# Designing a minibinder for a four helix bundle protein

The target is a four helix bundle protein from Eubacteriales, possibly a single domain of it.

Target sequence: MEYVQDVNDDMLVLESREDYLDNVKHYMNLKVWQKSHQLAINMYKLTNKFPPDERYGMTNQIRRAVASIPTNIAEGHGRNSFGDFKRFISISIGSANEVEYLLLLSKDLGYINQESYEMLSKDLLIVLKMLQALKRAIEAKCNQNRL

Starting binder: MKEDFDAVVQLMDVLAFAPPGSEEKKEAFKEFKEEHPELVDFVIEMLESLKEEADDPEAIQELIEIMKSN

The two are predicted to dock like this:
């Protein structure tokens, strides 16, 4: 399959991204993805303040876990299969649980204050509940098609 | 098939995000029914399954009735 790459690619990128999202059914339209993406951004900003000694420890670990959440939503959506989507949503849930623990550990080690912990934990809980609800809906669909 | 998957996933996302009984949720289901009448029975069966474990089964029942209306 061949595509034409034109100098006008920059102009296509300058066209509204909102127009692209409206015309292409894309994982970026999902609220669960949008919330998890914002959570990842906030976590990256917060972990910039972690001790330099944690660069290859806590900082790396929590960033990988939180970025995995929207990454797996996107991957599962792109498979266009409810079975595959359920599998990738389950991975996102596991990553959210890992972030939950690492966030608690970061607070108990004194790397983040109570206010930041509570704000990020609340946002994480919203994402986790949305992921769990989405998984239940997919399971309801899959059970109807069993066998 | 690709359109059906994406449409259902978007509806599932609204179901997870929007508050029970909200006008946003009800309008999304009305629009889905109009745009994808061939998927109505499928969505009703999903909602019936979810209602069995729902904290607010009456809110789910309202969505079922929207899908069945007309």
């Amino acid at each position: 399959m061949e595509y034409v790459q034109d100098v006008n690619d920059d102009m296509l990128v300058l066209e509204s991204r909102e127009d692209y999202l409206d015309n292409v059914k894309h994982y970026m339209n999902l609220k669960v993805w949008q919330k998890s993406h914002q959570l990842a951004i906030n976590m990256y900003k917060l972990t910039n303040k972690f001790p330099p000694d944690e660069r290859y420890g806590m900082t790396n670990q929590i960033r990988r876990a939180v970025a995995s959440i929207p990454t797996n939503i996107a991957e599962g959506h792109g498979r266009n299969s409810f079975g595959d989507f359920k599998r990738f949503i389950s991975i996102s849930i596991g990553s959210a649980n890992e972030v939950e623990y690492l966030l608690l550990l970061s607070k108990d080690l004194g790397y983040i204050n109570q206010e930041s912990y509570e704000m990020l934990s609340k946002d994480l809980l919203i994402v986790l509940k949305m992921l769990q609800a989405l998984k239940r809906a997919i399971e309801a669909k899959c059970n109807q098609n069993r066998l | 098939m690709k359109e059906d998957f994406d449409a259902v996933v978007q509806l599932m996302d609204v179901l997870a995000f929007a508050p029970p009984g909200s006008e946003e949720k009800k309008e999304a289901f009305k629009e889905f029914k109009e745009e994808h009448p061939e998927l109505v029975d499928f969505v009703i069966e999903m909602l019936e399954s979810l209602k069995e474990e729902a904290d607010d089964p009456e809110a789910i029942q309202e969505l079922i009735e929207i899908m069945k209306s007309n």

All structures and binding effects here are model predictions, so experiments could show something different.

## Facing the target's C-terminal helix

Q: What does changing the binder's alanine 16 to serine do?

A: The calculation favors it, and this mutant becomes the baseline, the design to beat. Ser16, in the binder's first helix, rests against target Met130 just as alanine did, so the contacts leave the gain unexplained.

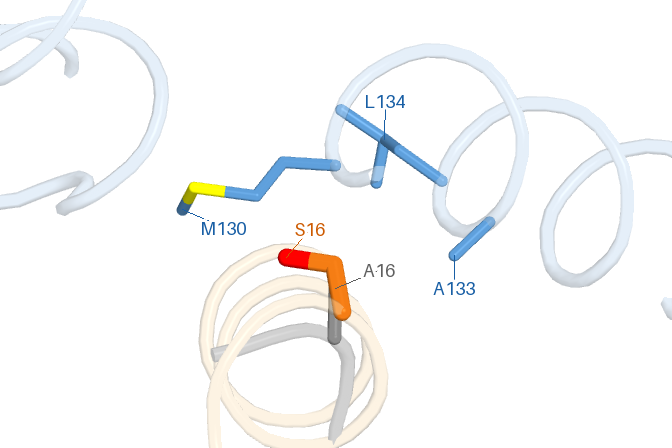
Alanine 16 to serine near target Met130, Ala133 and Leu134, with the old side chain gray, the new one orange and target residues blue. Here and below, any dashes link polar atoms that lie close in one sampled model; the description keeps to bonds found in a majority of the models.

Q: How does leucine 50 to alanine fare?

A: It is a poorer predicted binder. Leu50, in the third helix, covers target Arg136, Ala137 and Ala140, whereas alanine holds no lasting contact. A methyl group is probably too short to reach this patch.

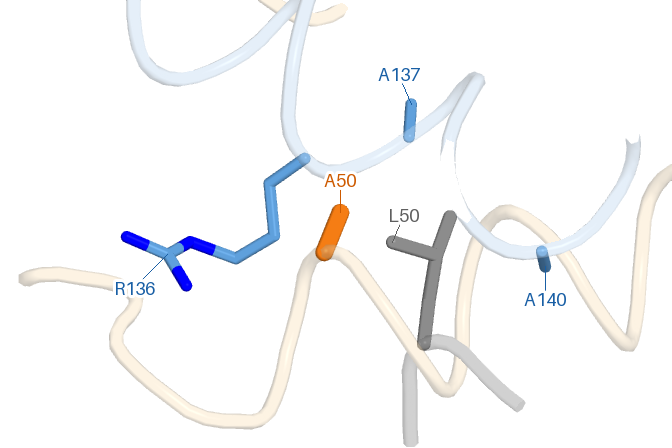
Leucine 50 to alanine, with target Arg136, Ala137 and Ala140.

Q: What happens with phenylalanine 42 to glutamate?

A: This substitution is strongly favored by the calculation and joins Ser16 in the baseline. Both side chains, in the third helix, lie against target Lys141, but glutamate adds a salt bridge to it and a backbone-mediated hydrogen bond with target Gln144. Binder Met46 also gains contact with target Ala140 and Lys141. An acid plausibly suits this charged, polar area better than an aromatic ring.

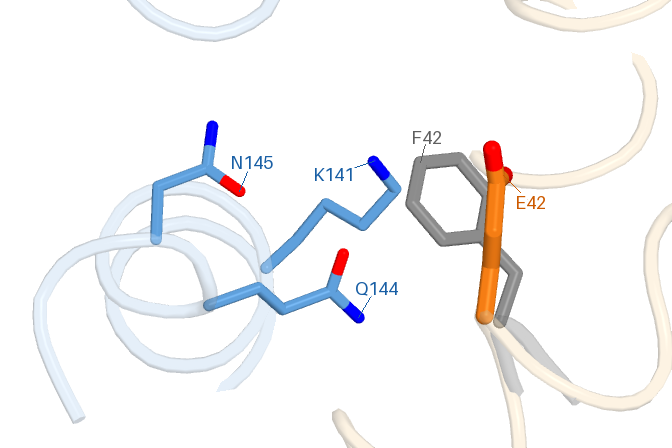
Phenylalanine 42 to glutamate, with target Lys141, Gln144 and Asn145.

Q: And methionine 46 to phenylalanine?

A: Predicted binding is far poorer, so methionine stays. Met46 sits on target Ala140 and Lys141, while the ring finds no stable partner. Binder Glu42, Ser49 and Leu50 lose contacts too, suggesting that the rigid ring disturbs how the third helix settles.

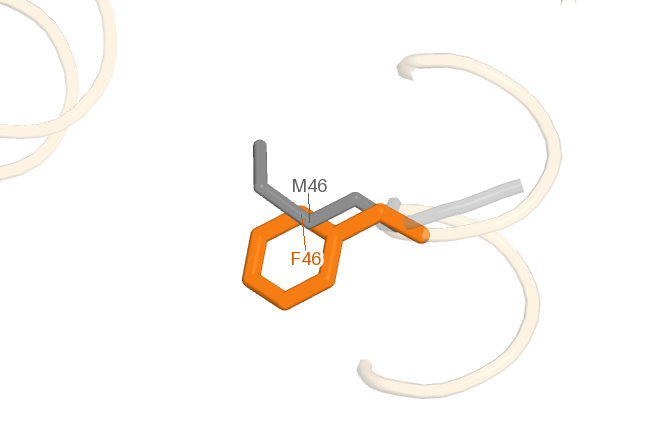
Methionine 46 to phenylalanine, with the earlier binder overlaid on the new pose and no target residue near enough to draw.

Q: What if alanine 18 to leucine accompanies methionine 46 to phenylalanine?

A: The calculation disfavors the pair. Binder position 18, in a loop, stays off the target with either residue. Phe46 this time reaches target Ala140 and Lys141 and makes a backbone-mediated hydrogen bond with Gln144, but binder Leu50 loses target Ala137. Even a ring that makes contact may unsettle its neighbors.

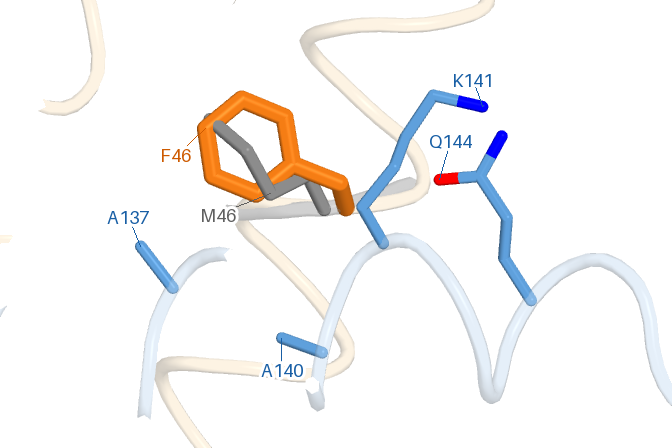
Methionine 46 to phenylalanine, with target Ala137, Ala140, Lys141 and Gln144.

## The binder's second helix and its neighbors

Q: What comes of lysine 30 to arginine?

A: The calculation is essentially indifferent, and the baseline keeps lysine. This second-helix substitution preserves the positive charge, and neither side chain has a steady hold on the target.

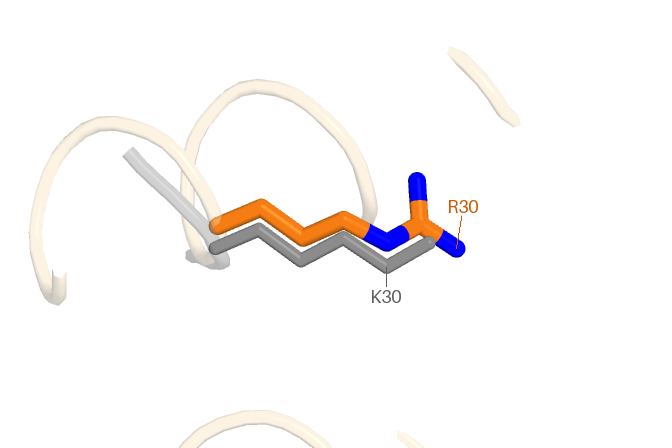
Lysine 30 to arginine, with no target residue near enough to draw.

Q: How about valine 14 to threonine together with methionine 46 to phenylalanine?

A: This mutant is a poorer predicted binder. Neither residue at position 14, in the first helix, engages the target. Phe46 retains target Ala140 and Lys141, yet binder Leu50 again loses target Ala137. All three Phe46 mutants cost Leu50 a contact, which points to the ring as the shared problem.

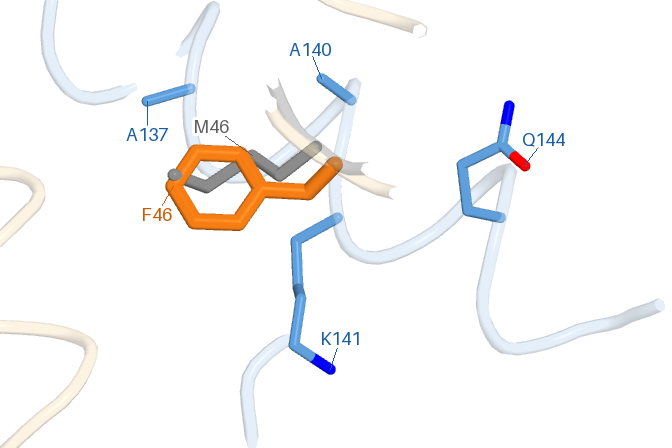
Methionine 46 to phenylalanine in the Thr14 mutant, with target Ala137, Ala140, Lys141 and Gln144.

## The central nonpolar patch and its edges

Q: What is the effect of methionine 12 to histidine?

A: It is disfavored by the calculation. Met12 extends from the first helix to target Phe82, Leu134, Ala137, Ile138 and Lys141; histidine keeps only Ala137. Binder Glu42 also loses its salt bridge, and a new one between binder Glu31 and target Lys31 does not make up the deficit. A polar ring seems ill suited to this largely nonpolar site.

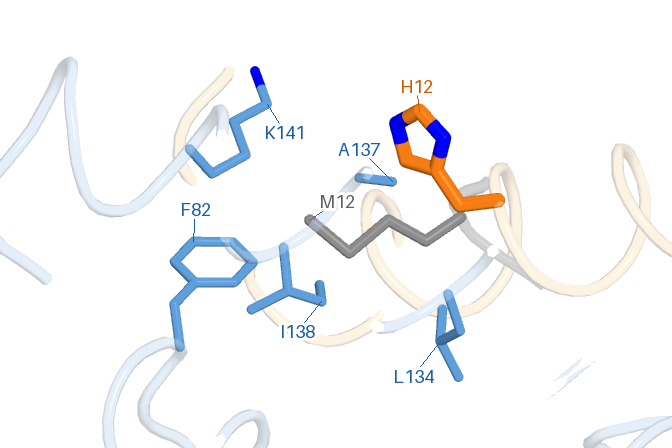
Methionine 12 to histidine, with target Phe82, Leu134, Ala137, Ile138 and Lys141.

Q: What do glutamate 45 to glutamine and serine 49 to threonine do together?

A: They give a better predicted binder, and both enter the baseline. In the third helix, Glu45 only grazes target Gln144, whereas neutral Gln45 packs against it. Thr49 keeps serine's contact with target Ala140 and brings an extra methyl group. Closer packing may help, but the two effects cannot be separated.

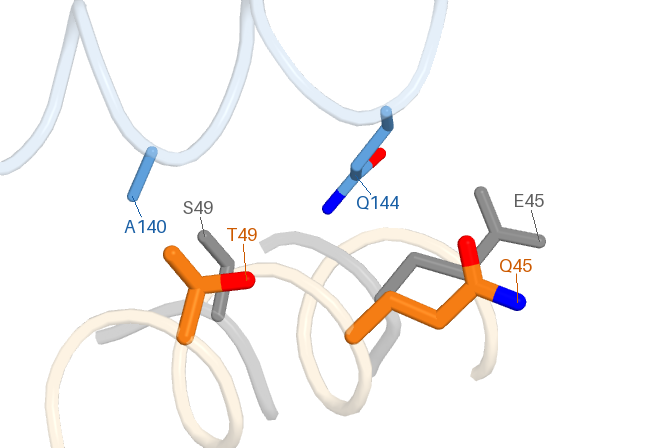
Glutamate 45 to glutamine and serine 49 to threonine, with target Ala140 and Gln144.

Q: Does aspartate 6 to arginine matter?

A: Predicted binding hardly changes, and aspartate stays. From the first helix, Asp6 hydrogen-bonds to target His26 and His77. Arginine keeps the bond and packing with His26 but gives up His77, so this polar site appears to accept either charge.

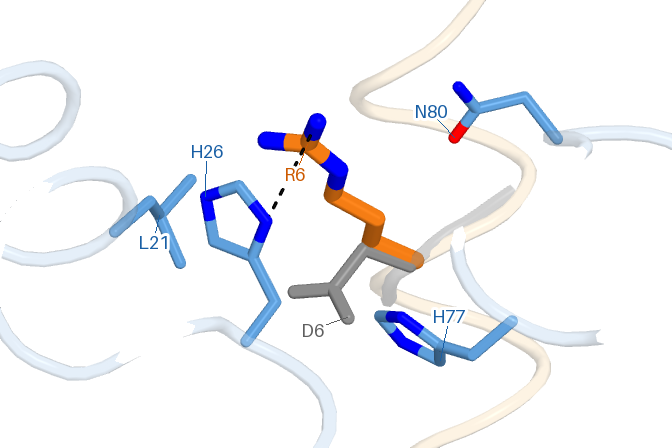
Aspartate 6 to arginine, with target Leu21, His26, His77 and Asn80.

Q: What follows from methionine 12 to leucine plus glutamate 42 to serine?

A: The calculation disfavors this mutant. Leu12 retains target Leu134, Ala137 and Ile138 but misses Phe82 and Lys141. Ser42 keeps the backbone-mediated bond with target Gln144, which is Glu42's only steady contact in the current baseline. Leucine's shorter reach or the lost negative charge could be responsible.

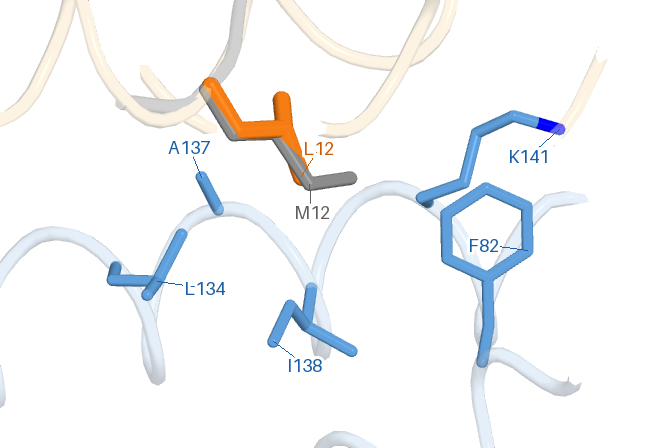
Methionine 12 to leucine, with target Phe82, Leu134, Ala137, Ile138 and Lys141.

Q: Where does glutamine 45 to leucine land?

A: It is about level with the baseline as a predicted binder, so glutamine remains. Both residues lie against target Gln144, suggesting that this contact does not need an amide.

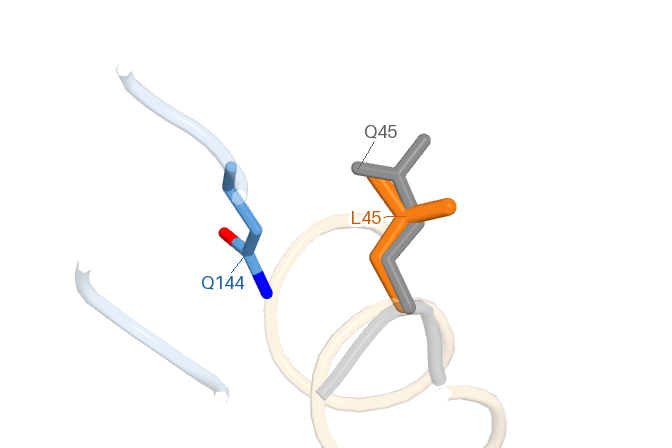
Glutamine 45 to leucine, with target Gln144.

## Near the target's loops

Q: What results from phenylalanine 5 to methionine?

A: The mutant is a much poorer predicted binder. Phe5, in the first helix, nestles among target His77, Asn80, Ser81, Phe82 and Phe85. Methionine keeps all but His77, while binder Lys2 trades contact with target Asn80 for a hydrogen bond to the His77 backbone. A flat ring probably fits these aromatic surroundings better than a flexible chain.

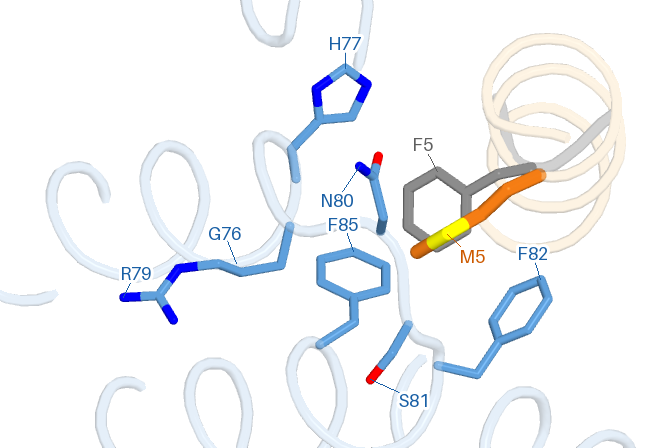
Phenylalanine 5 to methionine, with target His77, Asn80, Ser81, Phe82 and Phe85.

Q: And aspartate 13 to valine?

A: The calculation disfavors it. Asp13, also in the first helix, touches target Leu30 and Lys31 and hydrogen-bonds to the backbone of Lys31 and Val32. Valine contacts Lys31, Val32 and Leu134, but its side chain cannot form those bonds, which likely leaves the backbone groups without a partner.

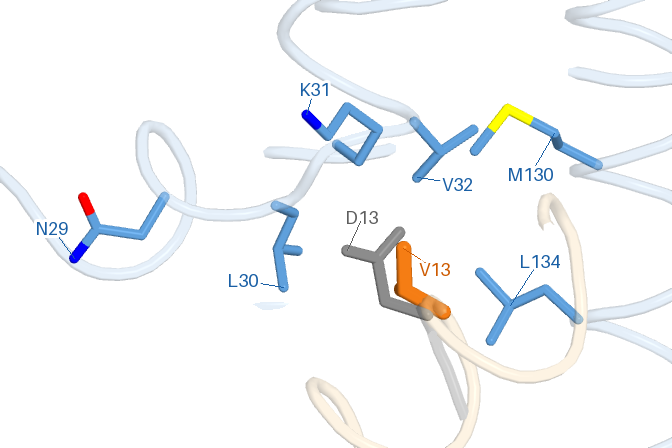
Aspartate 13 to valine, with target Leu30, Lys31, Val32 and Leu134.

## Around target Met130 and Ala137

Q: How do phenylalanine 17 to methionine and leucine 50 to phenylalanine fare together?

A: The calculation finds little difference, and the baseline stands. Met17, in the first helix, keeps target Lys31 but loses Met130. Phe50 holds target Arg136 and Ala137 and exchanges Ala140 for Ala133, while binder Ser16 gains target Ala133 and Leu134. These gains and losses may cancel.

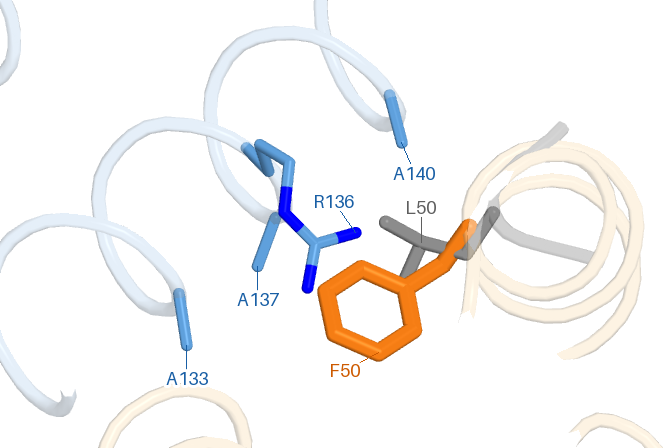
Leucine 50 to phenylalanine in the Met17 mutant, with target Ala133, Arg136, Ala137 and Ala140.

Q: What about leucine 50 to phenylalanine alone?

A: Predicted binding is poorer, so leucine stays. The ring keeps target Arg136 and Ala137 and loses Ala140 without gaining Ala133. Met17 therefore appears to offset this cost in the previous mutant, perhaps by letting the binder sit differently.

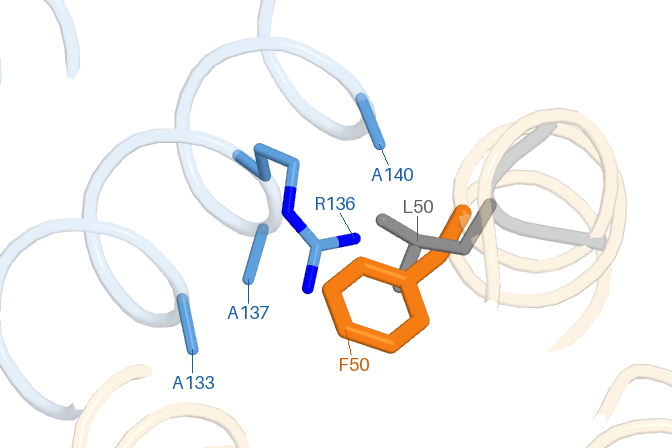
Leucine 50 to phenylalanine, with target Ala133, Arg136, Ala137 and Ala140.

## What this target wants

The best design carries Ser16, Glu42, Gln45 and Thr49. It is a far better predicted binder than the starting design, and its interface is modelled with confidence.

Final binder: MKEDFDAVVQLMDVLSFAPPGSEEKKEAFKEFKEEHPELVDEVIQMLETLKEEADDPEAIQELIEIMKSN

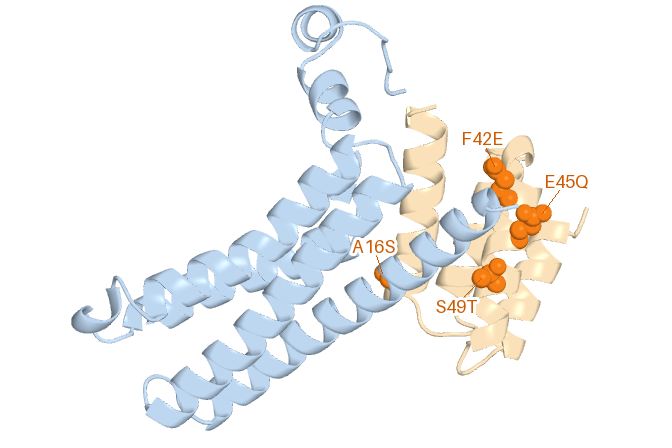
The final complex, with the target pale blue, the binder pale orange and side chains that differ from the start as orange spheres.

On the binder's first helix, the predictions favor an aromatic ring at 5 beside target His77, Phe82 and Phe85, a long nonpolar methionine at 12, and aspartate at 13 to bond with the target backbone. Serine is preferred to alanine at 16, while position 6 tolerates aspartate or arginine.

On the third helix, they favor glutamate at 42 near target Lys141, flexible methionine at 46, and leucine at 50 over target Arg136, Ala137 and Ala140. Gln45 and Thr49 are favored as a pair, with leucine doing about as well at 45.

The calculations argue against methionine at 5, histidine at 12, valine at 13, phenylalanine at 42 or 46, and either alanine or, as a lone substitution, phenylalanine at 50.